The target is Competence protein J (ComJ).

Target sequence: MNNKNIQTVDLLITHSQILLRSRDYDEKLSQWGKGNVSQGAVIHKDYVIFDPLPEDAFGANVNIKIENTFNLDENAQRCIVVPFFITDKNKLQVASATEKFDININVTNKTYSLYYEICEGDEIYYNFTLVPEKDTVTAKFLLDDPWGGKKDNPLKEGVF

Starting antibody Fv, numbered sequentially along each chain: VH: EVQLVESGGGLVQPGGSLRLSCAASGFDFIAFWIHWVRQSPGKGLEWVARIRPFNGNSRYADSVKGRFTISADTSKNTAYLQMNSLRAEDTAIYYCSRAAYFSPYVADYWGQGTLVTVSS VL: DIQMTQSPILLSASVGDRVTITCRASQDIQDFLAWYQQRTNGSPRLLIYSASKLQSGVPSRFSGSRSGTDFTLTISSLQPEDIADYYCQQDFLYPLTFGAGTKVEIK

A model of the two together, with the target as the first chain:
Amino acid sequence: MNNKNIQTVDLLITHSQILLRSRDYDEKLSQWGKGNVSQGAVIHKDYVIFDPLPEDAFGANVNIKIENTFNLDENAQRCIVVPFFITDKNKLQVASATEKFDININVTNKTYSLYYEICEGDEIYYNFTLVPEKDTVTAKFLLDDPWGGKKDNPLKEGVF
Amino acid sequence: EVQLVESGGGLVQPGGSLRLSCAASGFDFIAFWIHWVRQSPGKGLEWVARIRPFNGNSRYADSVKGRFTISADTSKNTAYLQMNSLRAEDTAIYYCSRAAYFSPYVADYWGQGTLVTVSS
Amino acid sequence: DIQMTQSPILLSASVGDRVTITCRASQDIQDFLAWYQQRTNGSPRLLIYSASKLQSGVPSRFSGSRSGTDFTLTISSLQPEDIADYYCQQDFLYPLTFGAGTKVEIK
């Protein structure tokens, strides 16, 4: 049974990165600078890469969802919001450095607020939640976290 | 300037223990991955272990798992390799290295190495 | 484990020669390959990452290329300071593994 608003994949995370993109792989968009390593993210318009943090190479469930409003997962340890643009809805993909999954959920808007969550239940899992954008958001942390994230601190876009 | 300085090598009998240190300077130690790689005439370069000082996450080569422990003290910018139950095959020069910012698996800086000799 | 088969083990060449060292991976590793130089009494030094990208501060006479699982390090015009051992390393999956090395010397 297809869930049009949610898809879950078992992603083999590699090279300490997990990403969501709405276009094909692009080597230039996949680069990390020293500042990106420190903030745990590389943020482009339609191509975002996050540090998965607890581990650098492991399998984890990743939930990709569309919701009308954002509700923080009760197990969330880190939460980041970024603006996210759908360049090609047929190229919505979640990926690691070494594999990808095509995501087939009911994308109806061009612009979203994307919420990234690192969650720790019985096992570590990840949420990517797309919420239709009413106002432009700035990239920022939404939680104080054990890895140096502070609520409302901004993240810098691009490679630095 | 990025620097990594290994110390603590020496001569030890089989079954013995030794603790290596890797003192780091010139970069944000907590933000970068640290690896231990050893080099011997018989086996060449062999990856041993790595740690992420940020959260202490560690991984080991199968040949050392259960015998070696990698750790980091972020207040001292220093990584350690505790080597227990040493064997003759552990004889090598041990390097610590820093992963490049573009890959956690590729080292862009290496220390000078410290020699470990395991001999009866 | 991914095996890296490096050849030749020993390479003798003259100053100014084009030098080619090869490394073969036992499985597909995409572009996840690095090349290191190690001079006598020295530590490894990164030359090439991602199969073909030149590390900052490395002379442009060094280049890397990939064809499938075959990787090549090229020195376009050998210089005396290039006398060293050269190693490839795959960075695709743990455990990280190295080639056995190539010693480059002046004949």
């Amino acid at each position: 049974m297809n869930n049009k608003n949610i898809q879950t994949v078992d992603l083999l995370i590699t090279h300490s990165q997990i990403l969501l993109r709405s276009r094909d792989y692009d080597e230039k968009l996949s680069q990390w600078g020293k500042g990106n390593v420190s903030q745990g993210a590389v943020i482009h318009k339609d191509y975002v890469i996050f540090d998965p943090l607890p581990e650098d190479a492991f399998g984890a469930n990743v939930n990709i969802k569309i919701e009308n409003t954002f509700n923080l997962d009760e197990n969330a340890q880190r939460c980041i919001v970024v603006p996210f643009f759908i360049t090609d809805k047929n190229k919505l993909q979640v990926a690691s450095a070494t594999e990808k999954f095509d995501i087939n959920i009911n994308v109806t808007n061009k612009t979203y607020s994307l919420y990234y969550e690192i969650c720790e239940g019985d096992e570590i899992y990840y949420n990517f939640t797309l919420v239709p954008e009413k106002d432009t958001v700035t990239a920022k942390f939404l939680l104080d976290d054990p890895w140096g994230g502070k609520k409302d601190n901004p993240l810098k876009e691009g490679v630095f | 300037e990025v620097q990594l300085v290994e110390s603590g090598g020496g001569l030890v009998q089989p079954g013995g223990s030794l603790r290596l240190s890797c003192a780091a300077s010139g970069f944000d130690f907590i933000a970068f991955w640290i690896h231990w790689v050893r080099q011997s005439p018989g086996k060449g370069l062999e990856w041993v272990a790595r740690i992420r000082p940020f959260n202490g996450n560690s991984r080991y080569a199968d040949s050392v798992k259960g015998r070696f422990t990698i750790s980091a003290d972020t207040s001292k910018n220093t990584a350690y390799l505790q080597m227990n139950s040493l064997r003759a095959e552990d004889t090598a020069i041990y390097y610590c290295s820093r992963a490049a910012y573009f890959s956690p698996y590729v080292a862009d800086y290496w220390g000078q190495g410290t020699l470990v000799t395991v001999s009866s | 484990d991914i095996q890296m088969t490096q050849s030749p083990i020993l390479l003798s060449a003259s100053v100014g020669d084009r030098v080619t060292i090869t490394c073969r991976a036992s499985q597909d590793i995409q572009d996840f390959l690095a090349w290191y130089q190690q001079r006598t009494n020295g530590s490894p030094r990164l030359l090439i990452y991602s199969a073909s990208k030149l590390q900052s501060g490395v002379p442009s006479r060094f280049s890397g290329s990939r064809s499938g699982t075959d990787f090549t390090l090229t020195i376009s015009s050998l210089q005396p300071e290039d006398i060293a051992d050269y190693y490839c390393q795959q960075d695709f999956l743990y455990p990280l593994t190295f080639g056995a090395g190539t010693k480059v010397e002046i004949k």

All structures and binding effects here are computed, not measured.

Problem: Heavy-chain Arg52 forms a salt bridge with target Asp51. Would changing arginine 52 to serine hurt binding?

Solution: Yes, it's predicted to hurt badly, and no reliable pose emerges. Serine is short and neutral, so the lost charge pairing is the likely cause.

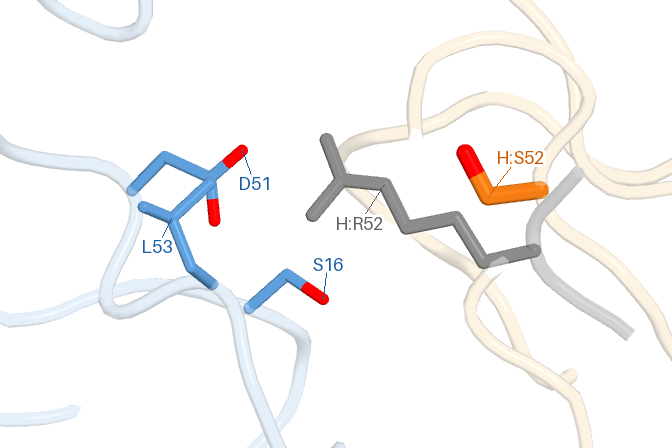
Heavy-chain arginine 52 to serine near target Ser16, Asp51 and Leu53, with the old side chain gray, the new one orange and the target's residues blue. The close-ups each come from a single predicted structure, whose polar contacts are dashed; some don't hold up in repeat predictions, and the text doesn't count them.

Problem: Heavy-chain Tyr101 rests against target Trp32, Gly33 and Lys34, while the backbone of light-chain Asp91 hydrogen-bonds to target His15. Do tyrosine 101 to histidine and aspartate 91 to glutamate give stronger binding, weaker binding or no change?

Solution: Much weaker predicted binding, without a trustworthy pose. Histidine offers less hydrophobic surface and glutamate may crowd its neighbors, but either could be responsible.

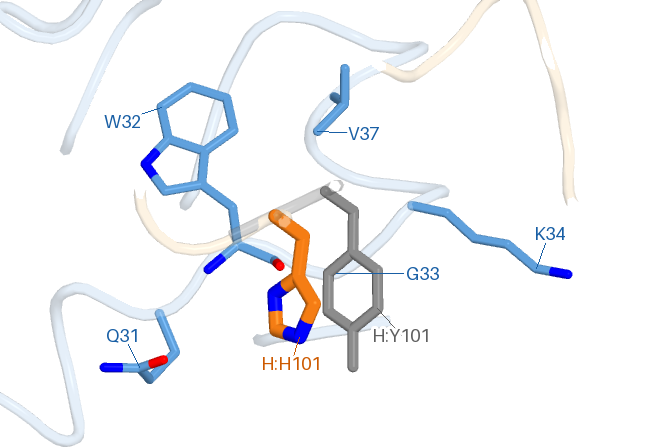
Heavy-chain tyrosine 101 to histidine, with target Trp32, Gly33 and Lys34.

Problem: Heavy-chain Phe54 lies against target Leu53 and Trp147. True or false: phenylalanine 54 to tryptophan, plus light-chain aspartate 91 to serine beside target His15, would favor binding.

Solution: False; the pair is predicted to disfavor it. The pose is uncertain, so the contacts offer no explanation.

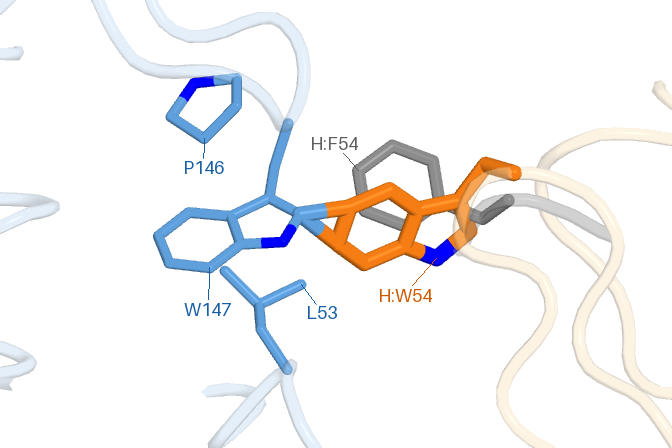
Heavy-chain phenylalanine 54 to tryptophan, with target Leu53, Pro146 and Trp147.

Problem: Heavy-chain Tyr105 touches target His15 and hydrogen-bonds to its backbone, and light-chain Phe92 meets target Thr98. How does a design with tyrosine 105 to threonine and phenylalanine 92 to leucine compare with the parent?

Solution: It is expected to bind far more weakly, with no dependable pose. Removing both rings may leave too little contact here, though neither is tested alone.

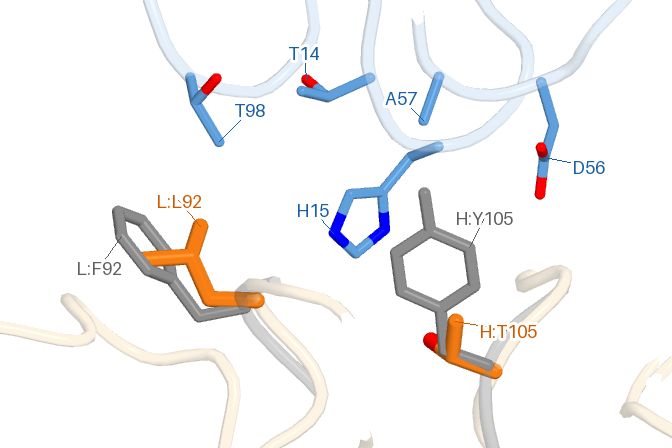
Heavy-chain tyrosine 105 to threonine and light-chain phenylalanine 92 to leucine, overlaid near target His15 and Thr98.

Problem: Heavy-chain Ala31 grazes target Val37 and Ser38. Light-chain Tyr94 sits against target Asp56 and Ala57, hydrogen-bonding to the aspartate. Are alanine 31 to proline and tyrosine 94 to arginine likely to reinforce the interaction?

Solution: No, it is predicted to be severely undermined, and the pose is unresolved. Proline may distort its loop, or arginine may be a poor stand-in for a flat ring, even beside an acid.

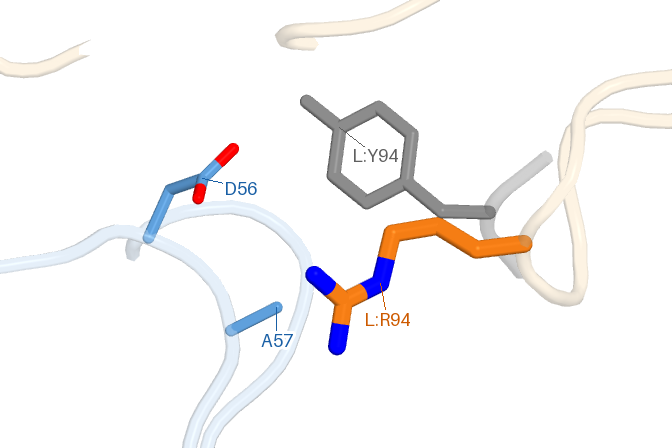
Light-chain tyrosine 94 to arginine, overlaid near target Asp56 and Ala57.

Problem: Heavy-chain Asp28 only brushes target Ser38. Would aspartate 28 to glycine hurt binding?

Solution: Yes, it's predicted to hurt. Glycine makes no lasting contact with the target. So little contact is lost that added loop flexibility may be the better explanation.

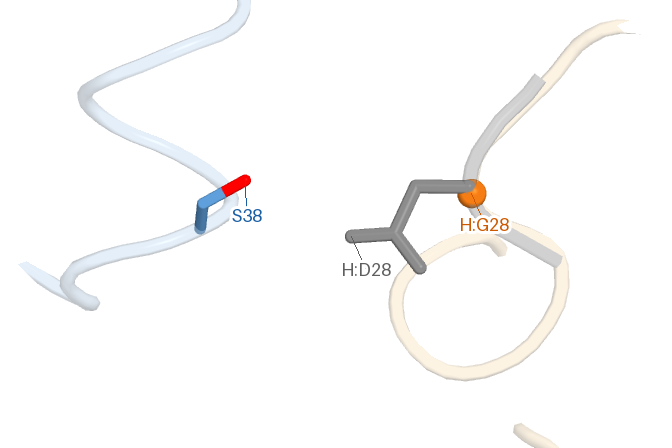
Heavy-chain aspartate 28 to glycine, with target Ser38.

Problem: In the heavy chain, Trp33 leans on target Asp56 and Arg52 pairs with target Asp51. Sort tryptophan 33 to phenylalanine with arginine 52 to lysine into one bin: stronger, weaker or unchanged.

Solution: Stronger, by prediction, and this design becomes the parent. The pose shifts. Lys52 keeps the salt bridge and hydrogen-bonds to target Ser16, which Phe33 also touches. Heavy-chain Asp28 and Ile30 reach target Lys34, Phe54 trades target Leu53 and Trp147 for Val37, and Tyr101 leaves target Gly33. The smaller side chains may together allow a better fit while preserving the charge.

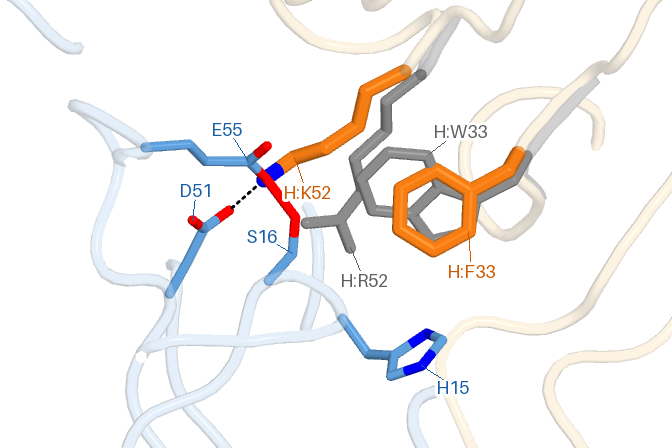
Heavy-chain arginine 52 to lysine and tryptophan 33 to phenylalanine, overlaid near target Ser16 and Asp51.

Problem: Heavy-chain Tyr105 now contacts target His15 and Ala97 and hydrogen-bonds to Gln17. True or false: tyrosine 105 to asparagine would favor binding.

Solution: True, as modelled, and the substitution is carried forward. Asn105 hydrogen-bonds to target His15, heavy-chain Ala31 reaches target Lys34, and heavy-chain Phe102 settles against target Glu27 and Ser30. A compact amide probably lets the loop sit closer. The earlier threonine was also small, but came with another substitution and a different parent.

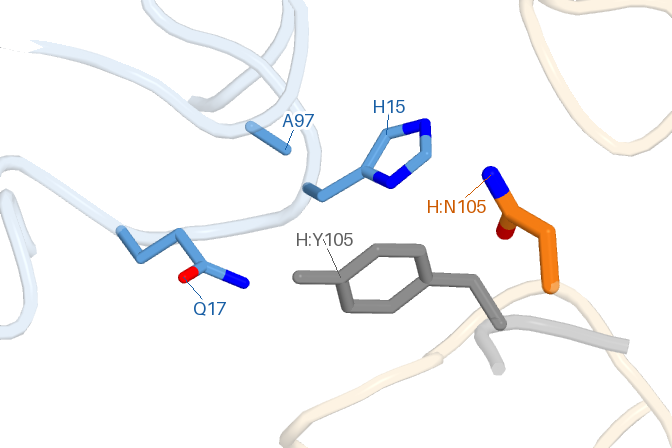
Heavy-chain tyrosine 105 to asparagine, with target His15, Gln17 and Ala97.

Problem: Heavy-chain Phe33 now just skims target Ser16. Light-chain Phe92 touches target Thr98 and bonds through its backbone to His15. How do phenylalanine 33 to tryptophan and phenylalanine 92 to tyrosine affect binding?

Solution: Predicted binding is much weaker than the parent's. Trp33 presses on target His15 and Ser16, and heavy-chain Lys52 gains a salt bridge to target Glu55. Tyr92 keeps Thr98 but loses the backbone hydrogen bond, suggesting that extra bulk disturbs the fit around His15.

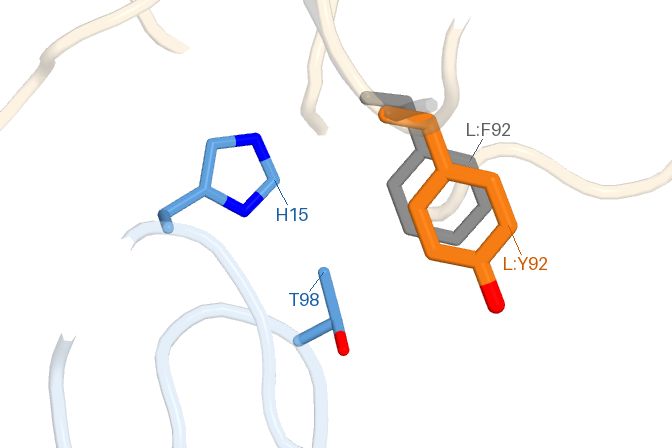
Light-chain phenylalanine 92 to tyrosine, with target His15 and Thr98.

Problem: Light-chain Phe32 lies against target His15 and Thr98. Is the interaction reinforced by phenylalanine 32 to tyrosine, together with heavy-chain phenylalanine 33 to tyrosine near target Ser16?

Solution: No, it is likely to be greatly undermined, and no convincing pose is found. Each substitution adds only a hydroxyl, so at least one site may lack room or a partner for it.

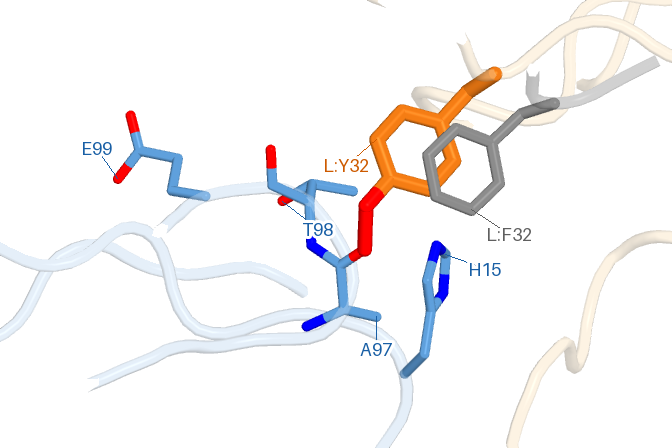
Light-chain phenylalanine 32 to tyrosine, with target His15, Ala97, Thr98 and Glu99.

Problem: Heavy-chain Asn57 and light-chain Gln30 hydrogen-bond to the target backbone, at Leu53 and Thr98 respectively. Would asparagine 57 to threonine and glutamine 30 to histidine hurt?

Solution: Yes, they're predicted to hurt a great deal. Thr57 merely grazes target Glu55, His30 finds no stable partner, and light-chain Phe92 loses its bond to target His15. The amides probably have a reach and geometry that their replacements lack.

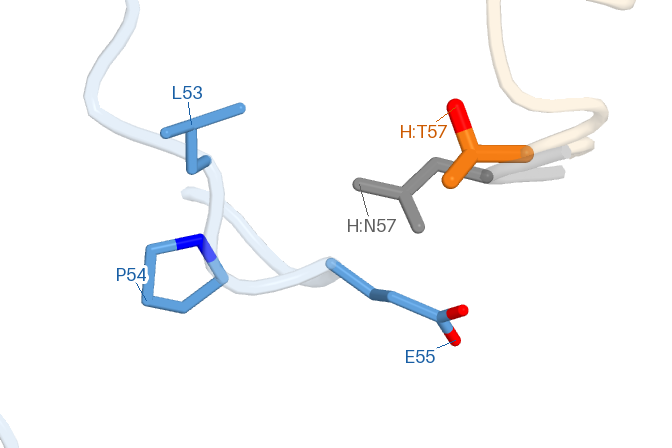
Heavy-chain asparagine 57 to threonine, with target Leu53, Pro54 and Glu55.

Problem: In the heavy chain, Tyr101 contacts target Trp32 and Val37, and Pro104 rests on target His15. Do tyrosine 101 to phenylalanine and proline 104 to arginine make a stronger, weaker or unchanged binder?

Solution: A far weaker one, in the prediction. Phe101 keeps only Val37, and Arg104 scarcely reaches His15. Heavy-chain Phe102 picks up target Trp32, and Ser103 and Asn105 make new contacts with His15. However, heavy-chain Phe102 and light-chain Tyr49 lose their links to target Glu27, and heavy-chain Ala31 leaves target Lys34. The loop seems to rearrange, perhaps for want of proline's rigidity.

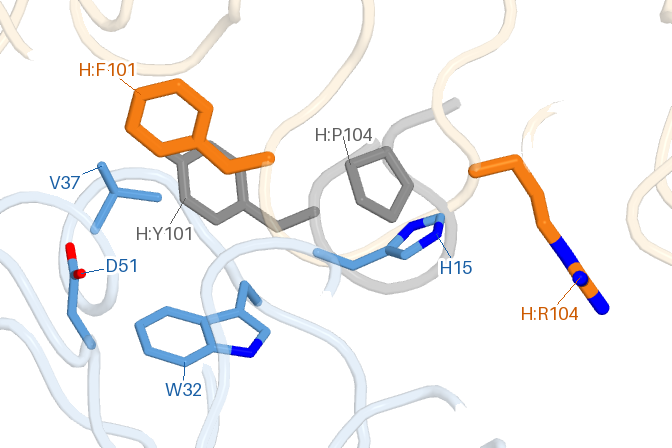
Heavy-chain tyrosine 101 to phenylalanine and proline 104 to arginine, with target His15, Trp32 and Val37.

Problem: Heavy-chain Phe102 covers target Glu27, Ser30 and Gln31, while light-chain Phe32 meets target His15 and Thr98. True or false: phenylalanine 102 to tyrosine with phenylalanine 32 to arginine would favor binding.

Solution: False; they are expected to disfavor it strongly. Tyr102 retains only Gln31, Arg32 only Thr98, and light-chain Phe92 loses its bond to His15. Both sites may prefer a nonpolar ring.

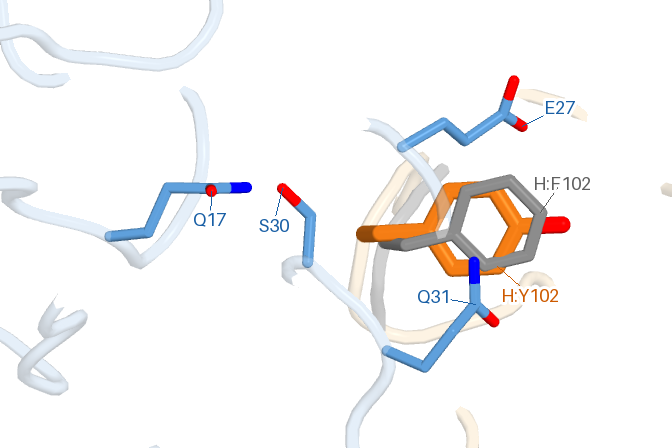
Heavy-chain phenylalanine 102 to tyrosine, with target Glu27, Ser30 and Gln31.

Problem: Heavy-chain Phe33 brushes target Ser16, and Tyr101 sits on target Trp32 and Val37. How does a design with phenylalanine 33 to threonine and tyrosine 101 to tryptophan bind?

Solution: Much more weakly than the parent, by computation, and without a credible pose. Threonine could leave a gap, or tryptophan could overfill its site.

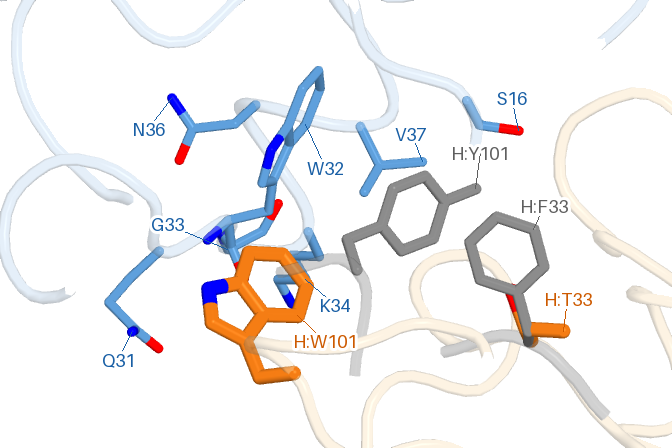
Heavy-chain tyrosine 101 to tryptophan and phenylalanine 33 to threonine, overlaid near target Ser16, Trp32 and Val37.

Problem: Heavy-chain Phe54 touches target Val37 and Ser38, and light-chain Phe32 touches target His15 and Thr98. Would phenylalanine 54 to aspartate and phenylalanine 32 to methionine reinforce the interaction?

Solution: No, they are predicted to undermine it heavily, leaving the pose in doubt. A charge beside valine is plausibly costly, and methionine lacks a flat face for histidine.

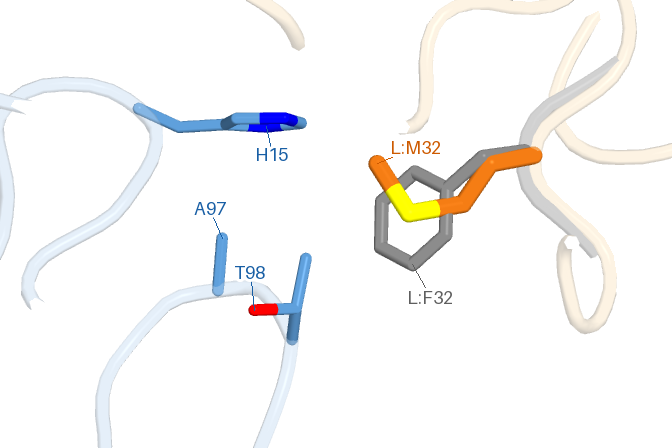
Light-chain phenylalanine 32 to methionine, overlaid near target His15, Ala97 and Thr98.

Problem: Heavy-chain Asn55 and Arg59 make only glancing contact with target Leu53 and Asp56, respectively. Would asparagine 55 to aspartate and arginine 59 to lysine hurt binding?

Solution: No, they should actually help, says the prediction, and both are kept. Asp55 still grazes Leu53, Lys59 has no persistent target contact, and heavy-chain Phe54 regains Leu53. The benefit may come indirectly, through the loop's position, and neither substitution can be credited alone.

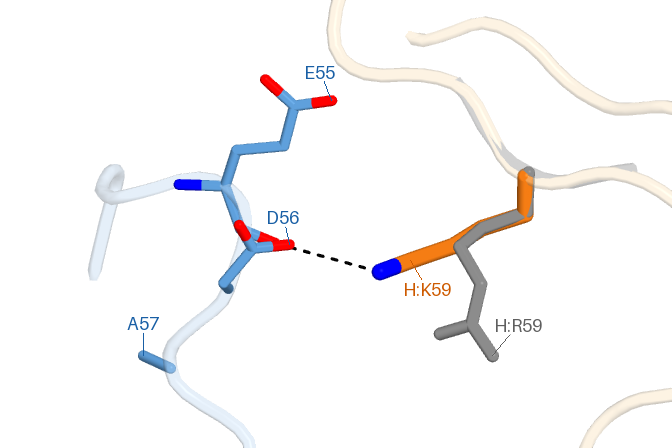
Heavy-chain arginine 59 to lysine, with target Glu55, Asp56 and Ala57.

This design is the best overall, with a confidently modelled interface and far better predicted binding than the start. It carries five heavy-chain substitutions: tryptophan 33 to phenylalanine, arginine 52 to lysine, asparagine 55 to aspartate, arginine 59 to lysine and tyrosine 105 to asparagine.

Final sequence: VH: EVQLVESGGGLVQPGGSLRLSCAASGFDFIAFFIHWVRQSPGKGLEWVARIKPFDGNSKYADSVKGRFTISADTSKNTAYLQMNSLRAEDTAIYYCSRAAYFSPNVADYWGQGTLVTVSS VL: DIQMTQSPILLSASVGDRVTITCRASQDIQDFLAWYQQRTNGSPRLLIYSASKLQSGVPSRFSGSRSGTDFTLTISSLQPEDIADYYCQQDFLYPLTFGAGTKVEIK

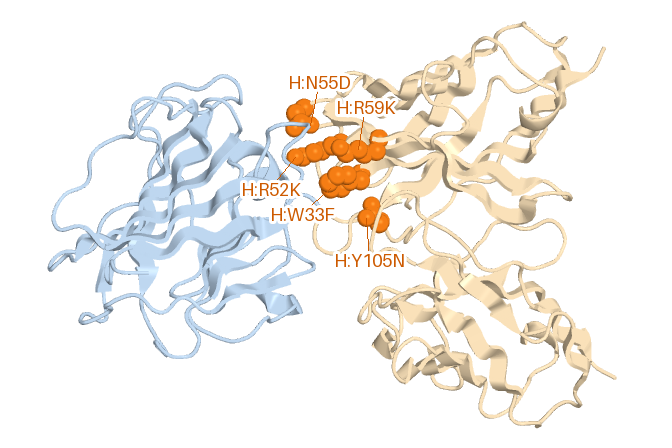
The final complex, with the target pale blue, the binder pale orange and side chains that differ from the start as orange spheres.

For ComJ, the predictions favor a positive charge at heavy-chain 52 facing target Asp51, and a compact amide at heavy-chain 105. Around target His15 and Thr98, they favor heavy-chain Pro104 and light-chain Gln30, Phe32, Asp91 and Phe92, with the backbone hydrogen bonds intact. Heavy-chain rings carry much of the rest: Phe54 on target Val37, Ser38 and Leu53, Tyr101 on Trp32 and Val37, and Phe102 on Glu27, Ser30 and Gln31. Light-chain Tyr49 and Lys53 give target Glu27 polar partners, while heavy-chain Asp28 and Ala31 meet target Lys34.

The predictions argue against removing the charge at heavy-chain 52 or placing glycine at heavy-chain 28. They also disfavor enlarging the interface phenylalanines, adding hydroxyls to them or replacing them with charged residues, though that evidence comes from paired substitutions and is less certain for any single position.